An aspartate on a helix lay at the centre of this site, with a histidine one turn away and a patch of leucines alongside. It belonged to our target, a bacterial YozE SAM-like domain-containing protein, and the binder was a nanobody. Every structure here was computed, and every gain or loss is an estimate rather than a measurement.

The target: MSFYRFMKNFEGEKSHFGDLFEGMKDINFPENITTPREIMEKFQHWLQEPSLHDTIQDAIKQYQNK

The starting nanobody: QVQLVESGGGLVQAGGSLRLSCAASGRTSSIYSMGWFRQAPGKEREIVGAISSLGFITYYADSVRGRVTISRDYAQNTVYLQMNSLKPEDTAVYYCAASTEWDIEGDEFAESVDYWGQGTQVTVSS

Folding the sequences together gives this model.
């Protein structure tokens, strides 16, 4: 399951993950990425912002542990 | 406790632009949505717009849609209201608002507000 499909489960949720998924749609996040390295590369500049960084890292951690 | 401090209000000519700022301080990690309200003399306070905590979900009232933009500066913990093409009917006290709930639409957000700023006056002359 790709990271995009995993995060799509939060679409419409009133949560940080729901918020992040809207951001992923805005940047046309690839629907076929599966590795943490590729995920972090796509989020690149967002990882410089503390609240976005923490949310992205939490999402990757949950993706890896599903 | 969260404190909200508005700035950037003032007098502007019709057709002009103004940017309001709302700096949040205190225990802001519990804030899920922030927004702007305004109240003109003799009128009810009305929502202008709102933004989610990460900044990807926004709402704008119909009366201002297309003329305002809400944005966020994560490093300064600040939310902005950029207002363009200002009209005399935009004259009001503008209030920053924050909620610990995830409601950003209209009446639901208004009912969920936990913290209000002091307000900043915007006056648009003809």
């Amino acid at each position: 399951m790709s990271f995009y499909r995993f995060m799509k489960n939060f679409e419409g949720e009133k949560s940080h993950f729901g918020d992040l998924f809207e951001g992923m749609k805005d940047i046309n996040f690839p629907e076929n990425i599966t590795t943490p390295r590729e995920i972090m590369e796509k989020f690149q500049h967002w990882l410089q912002e503390p609240s976005l960084h923490d949310t992205i890292q939490d999402a990757i951690k949950q993706y890896q542990n599903k | 406790q969260v404190q909200l401090v508005e700035s950037g209000g003032g007098l502007v000519q019709a057709g002009g632009s103004l940017r309001l700022s709302c700096a949040a301080s205190g225990r802001t990690s519990s804030i899920y949505s922030m927004g702007w309200f305004r109240q003109a003399p003799g009128k009810e306070r009305e929502i202008v717009g709102a933004i989610s905590s990460l900044g990807f979900i926004t709402y704008y009232a119909d009366s201002v849609r297309g003329r305002v933009t809400i944005s966020r500066d994560y490093a300064q913990n600040t939310v902005y209201l950029q207002m363009n093409s200002l009209k005399p009917e935009d004259t009001a006290v503008y209030y920053c608002a924050a909620s610990t709930e995830w409601d950003i639409e209209g009446d639901e957000f208004a009912e969920s507000v936990d913290y209000w700023g002091q307000g900043t006056q915007v006056t648009v002359s003809s």

Numbering runs sequentially along each chain, without an antibody scheme. At the start, the binder's CDR2 gathered around that aspartate, D19, while CDR1 touched the target's H16 and CDR3 reached its K14. Each round changed the best design so far, which we'll call the reference.

## Round 1: L54M

We began with L54M in CDR2. The leucine had packed against the target's H16, D19, L20, S51, L52 and T55, with a backbone hydrogen bond to D19.

For the binder carrying L54M, predicted association was strongly disfavored relative to the reference. No reliable pose emerged. Methionine is also hydrophobic, but longer and unbranched, so shape probably mattered here.

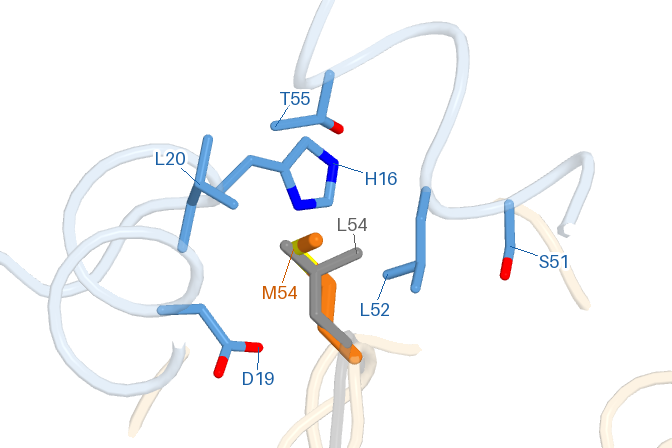
L54M near the target's H16, D19, L20 and L52, with the old side chain gray, the new one orange and target residues blue. Here and below, any dashes link polar atoms that lie close in one sampled model; some don't hold up in repeat predictions, and the text doesn't count them.

## Round 2: Y32K and S53N

Y32 in CDR1 had rested against the target's H16, and S53 in CDR2 had hydrogen-bonded to it.

Once Y32K and S53N were in the sequence, predicted affinity was higher, and this became the reference. Yet K32 found no stable partner, N53 only grazed D19, and the binder's L54 lost touch with H16. These contacts did not explain the gain, and neither change could claim it alone.

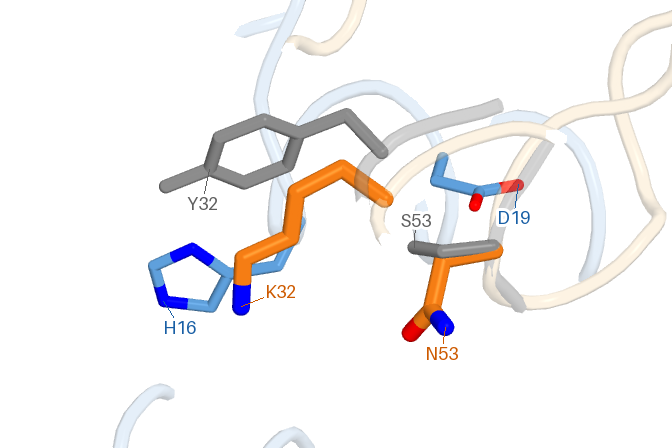
Y32K and S53N beside the target's H16 and D19.

## Round 3: S52R and W102D

The binder's S52, in CDR2, had hydrogen-bonded to D19. Its W102, in CDR3, had lain across the target's K14, S15, H16 and D19.

With S52R and W102D, the binder was expected to bind far less tightly. It could not be placed convincingly. Arginine may have been too bulky, or aspartate may have sacrificed packing while bringing a like charge near D19.

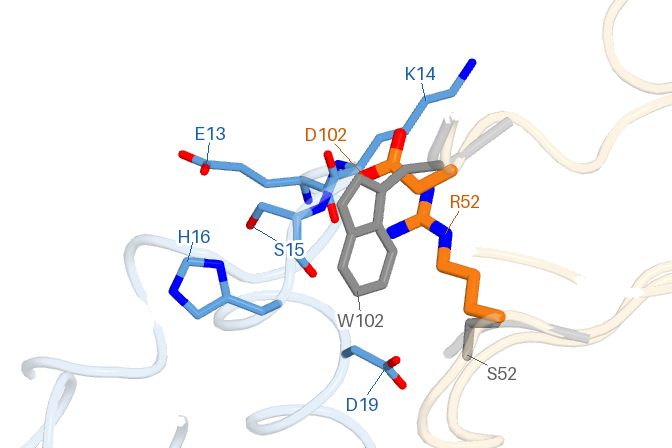
S52R and W102D, laid onto the earlier design's pose, near the target's K14, H16 and D19.

## Round 4: L54R and D103Y

The binder's L54 had nestled against the target's L20 and L52, while D103 in CDR3 had formed a salt bridge with K14.

When it came to L54R and D103Y, modelled binding got much worse, with no trustworthy pose. Putting a charge among leucines and giving up a salt bridge were both plausible costs.

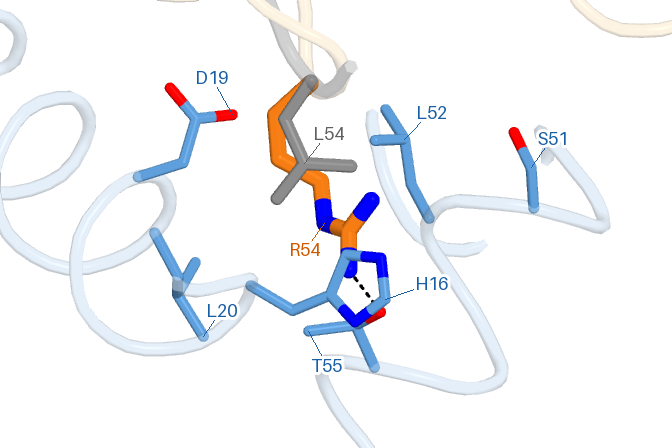
L54R near the target's D19, L20, L52 and T55.

## Round 5: L54V and I57Y

Both changes fell in CDR2, where L54 had sat against the target's leucines and I57 against its E22.

The prediction placed L54V with I57Y below the reference, and the pose shifted. V54 kept the backbone bond to D19 and touched the target's D19, W46 and L52, but no longer L20, S51 or T55. Y57 hydrogen-bonded to the E13 backbone and packed on K14, G18 and D19.

The binder's S29 now met P50, its W102 hydrogen-bonded to D19, and its E105 paired with K14. Its F56, however, stopped packing on D19, W46 and L52. The new polar contacts apparently could not repay the lost packing.

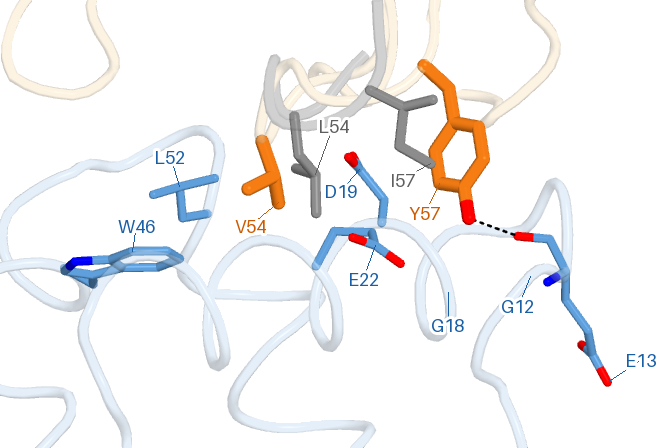
L54V and I57Y with the target's E13, D19, E22, W46 and L52.

## Round 6: S52N and F56Y

The binder's S52 had hydrogen-bonded to D19, as had the backbone of F56 in CDR2. The phenyl ring had packed on the target's D19, E22, G23, W46 and L52.

With S52N and F56Y made, predicted recognition deteriorated sharply, and no dependable pose was found. Either modest enlargement may have crowded a close fit.

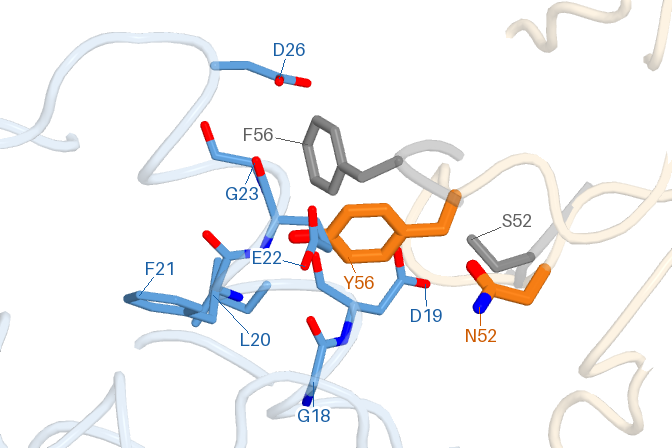
S52N and F56Y, laid onto the earlier design's pose, near the target's D19, E22 and G23.

## Round 7: F56S

Next came F56S alone, replacing the ring that had spanned the target's G23, W46 and L52.

For this binder, computed association was heavily disfavored against the reference, leaving no credible pose. Glycine leaves an open spot on a helix that a flat ring can cover, and serine was presumably too small and polar to do so.

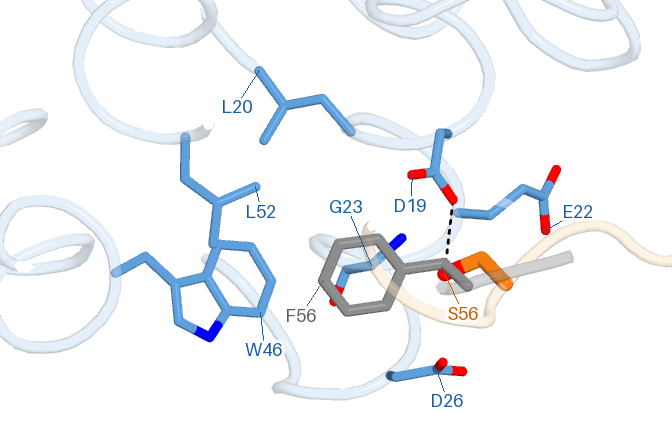
F56S near the target's D19, G23, W46 and L52.

## Round 8: L54I and F56R

The binder's L54 and F56 had both gripped D19 through their backbones and leaned on the target's L52.

Once L54I and F56R were in, predicted affinity was far lower, and the pose was uncertain. Isoleucine branches closer to the backbone than leucine, and arginine trades a ring for a charge. Either could have spoiled the packing.

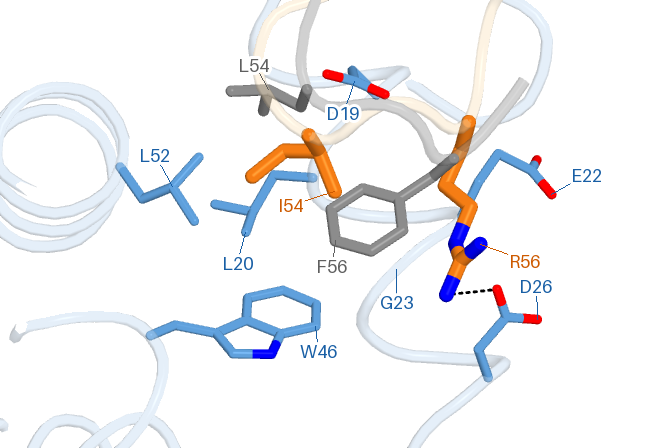
L54I and F56R near the target's D19, L20, W46 and L52.

## Round 9: L54T and D103Y

Again the changes fell on the binder's L54, which had touched L20 and its neighbours, and D103, the partner of K14.

With L54T and D103Y, the binder was expected to hold much less tightly, and it had no settled pose. Threonine probably offered too little hydrophobic surface, though D103Y, shared with round 4, could have contributed both times.

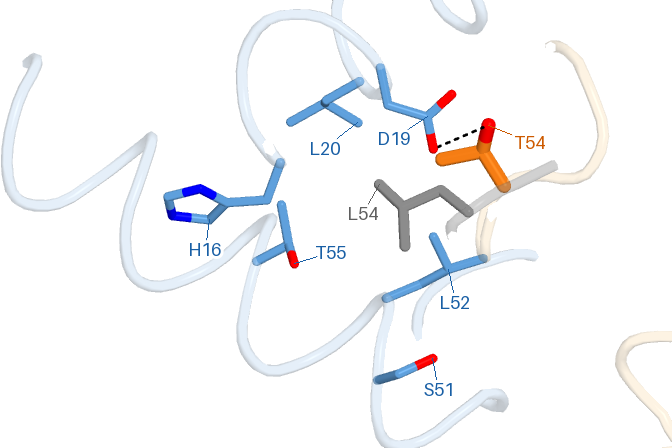
L54T near the target's D19, L20, L52 and T55.

## Round 10: I57T and W102Y

The binder's I57 had packed on E22, and its W102 along the target's K14, S15, H16 and D19.

As for I57T with W102Y, modelled binding got worse. T57 only brushed D19 and E22. Y102 kept K14, S15 and H16 but lost D19, while the binder's D103 added packing on K14. Looser contact around D19 and E22 was a likely cost.

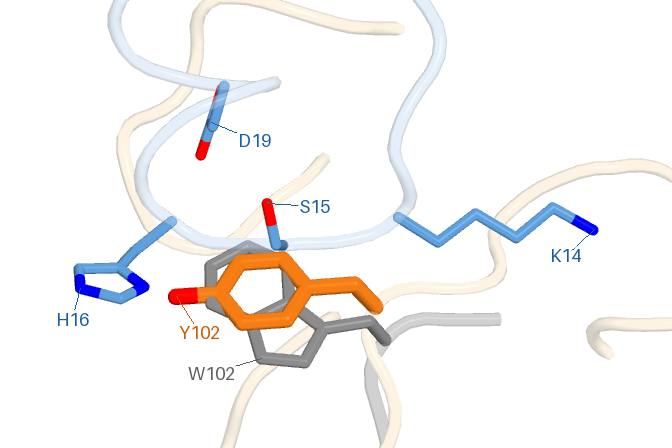
W102Y beside the target's K14, S15, H16 and D19.

## Round 11: W102Y

Here W102Y came alone, replacing the tryptophan that had covered the target's K14, S15, H16 and D19.

The prediction put W102Y above the reference, and it was carried forward. Tyrosine kept all that packing and added a hydrogen bond to D19, which its hydroxyl was well suited to donate. That pointed to I57T as the liability in round 10, perhaps because isoleucine helped seat the binder so that this bond could form.

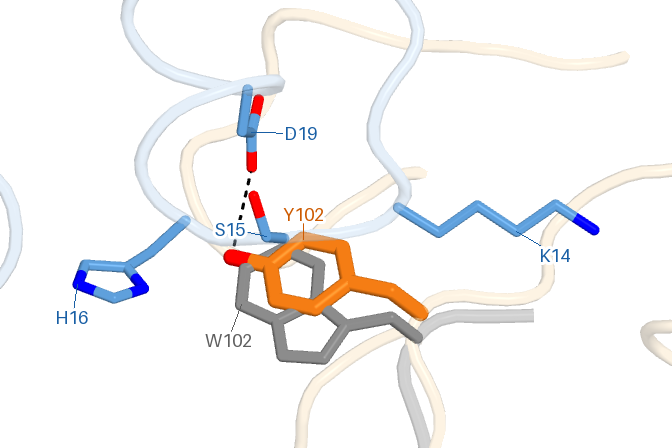
W102Y with the target's K14, S15, H16 and D19.

## Round 12: L54Y and I57K

The binder's L54 had fitted among the target's L20, S51, L52 and T55, and I57 had lain against D19 and E22.

With L54Y and I57K, recognition was predicted to deteriorate severely. Lysine might seem a natural partner for those acids, but no reliable pose appeared. Tyrosine may have overfilled the leucine's space, or lysine may have packed poorly.

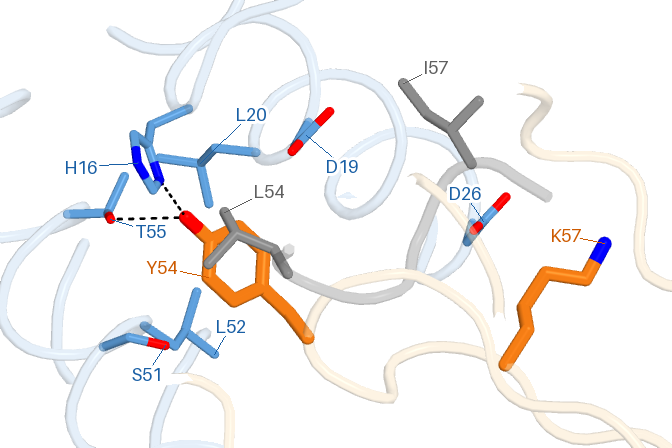
L54Y and I57K near the target's D19, L20, D26 and L52.

## Round 13: L54Y and F56V

These changes replaced the binder's L54, beside the target's L20, and F56, beside its G23 and W46.

For the binder carrying both, predicted association fell far short of the reference, with no convincing placement. Moving the ring from one position to the other likely suited neither space.

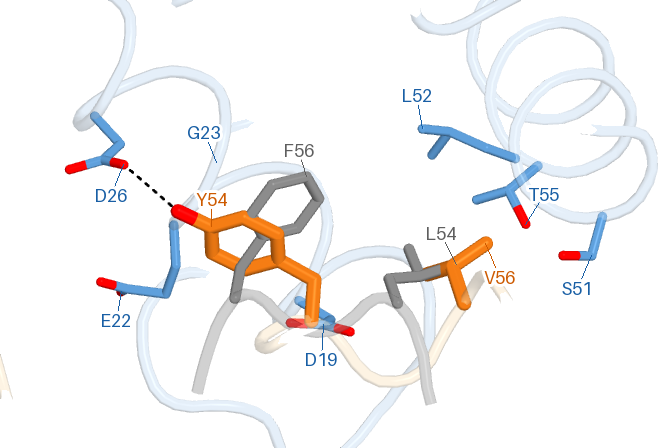
L54Y and F56V near the target's D19, G23, L52 and T55.

## Round 14: G55I and Y102L

The binder's G55, in CDR2, had only skimmed D19. Its Y102 had hydrogen-bonded to D19 and packed from K14 to H16.

Once G55I and Y102L were present, computed affinity was much lower, and the pose could not be trusted. Leucine lacks both ring and hydroxyl, while isoleucine may have strained a turn that needed glycine's flexibility.

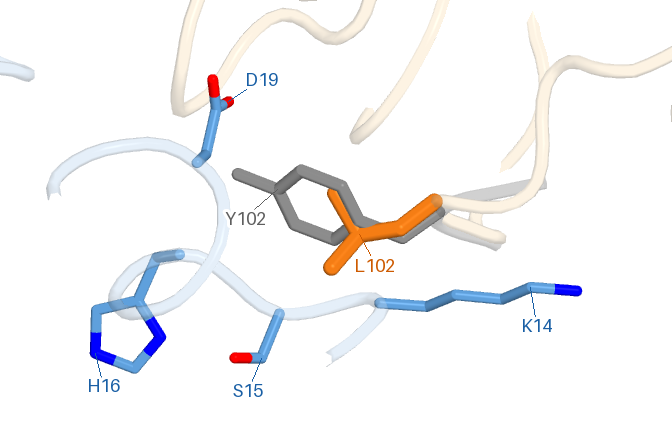
Y102L, laid onto the earlier design's pose, near the target's K14, S15, H16 and D19.

## Round 15: D103E and I104V

In CDR3, D103 had formed the salt bridge with the target's K14, and I104 had made no lasting contact.

With D103E and I104V, the binder was expected to bind more tightly, and it became the reference. E103 kept the salt bridge and also packed on K14, while V104 still had no steady partner. Glutamate's extra reach was a plausible reason, though an indirect effect of valine could not be excluded.

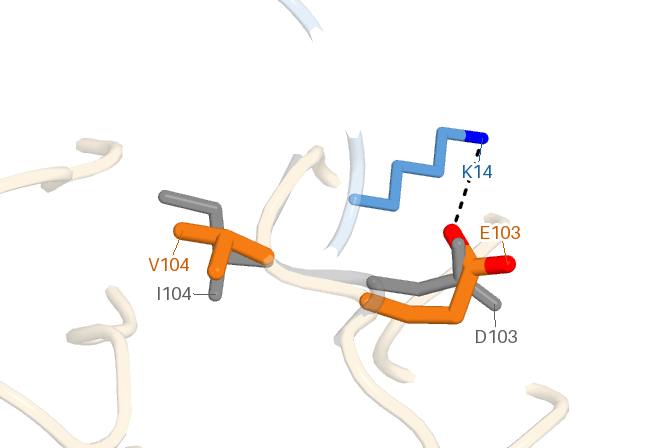
D103E and I104V with the target's K14.

## Round 16: N53R and F56R

In the model of this reference, the binder's N53 had packed on and hydrogen-bonded to H16. F56 had still covered the target's G23, W46 and L52.

When it came to N53R and F56R, predicted binding got far worse, without a dependable pose. Adding positive charge near an acidic helix apparently could not replace a close fit, though the two changes could not be separated.

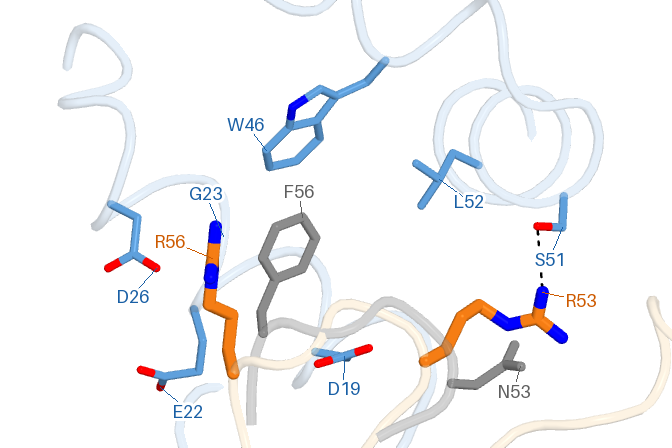
N53R and F56R near the target's D19, E22, D26 and W46.

## Round 17: I57V and Y102Q

The binder's I57 had packed on D19 and E22, and Y102 had lain along K14, S15 and H16 while hydrogen-bonding to D19.

The prediction set I57V with Y102Q far below the reference. V57 retained only E22, and Q102 only K14 and S15. Both had let go of D19, and glutamine of H16 too, which probably accounted for the drop.

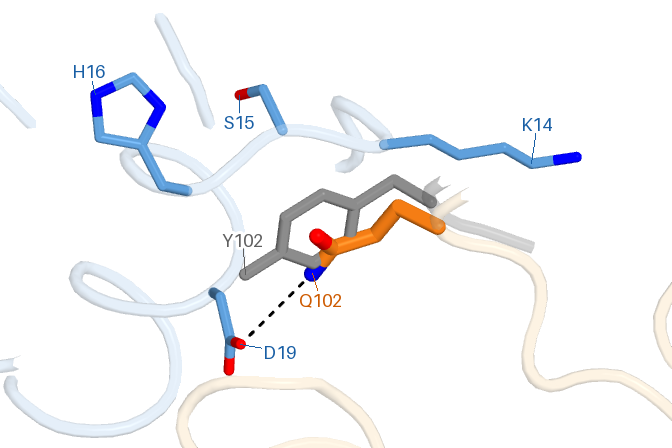
Y102Q beside the target's K14, S15, H16 and D19.

## What this target wants

The best design came from round 15 and carried Y32K, S53N, W102Y, D103E and I104V. It was predicted to bind far better than the start, with moderate confidence in its interface.

Its sequence: QVQLVESGGGLVQAGGSLRLSCAASGRTSSIKSMGWFRQAPGKEREIVGAISNLGFITYYADSVRGRVTISRDYAQNTVYLQMNSLKPEDTAVYYCAASTEYEVEGDEFAESVDYWGQGTQVTVSS

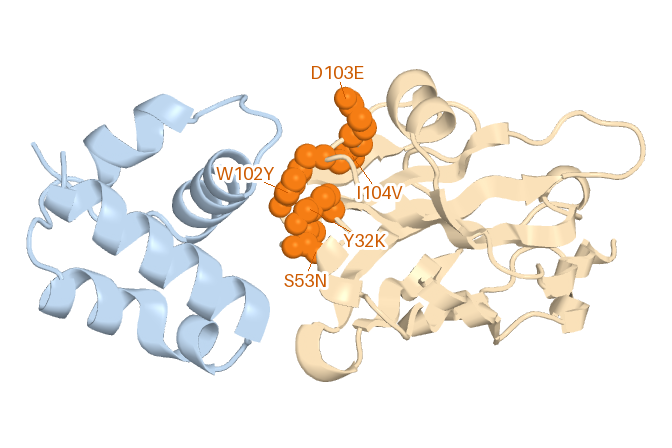
The final complex, with the target pale blue, the binder pale orange and side chains that differ from the start as orange spheres.

The predictions favored surrounding the target's D19 with hydrogen bonds, from the binder's small S52, the backbones of L54 and F56, and Y102. They favored leucine at binder position 54 against the target's L20 and L52, phenylalanine at 56 over G23 and W46, and isoleucine at 57 against D19 and E22. At 102, they preferred an aromatic ring with a hydroxyl.

Around that core, the favored design met the target's H16 with K32 and the polar N53, and its K14 with the acids E103 and E108. The framework's Y74, never varied, packed on the target's E49 and L52.

The predictions argued against resizing or charging binder positions 54 and 56, shrinking 57, enlarging 52 or 55, and removing the ring at 102 or the acid at 103. Most of those warnings came from paired changes, so the firmest were to keep L54, F56 and I57.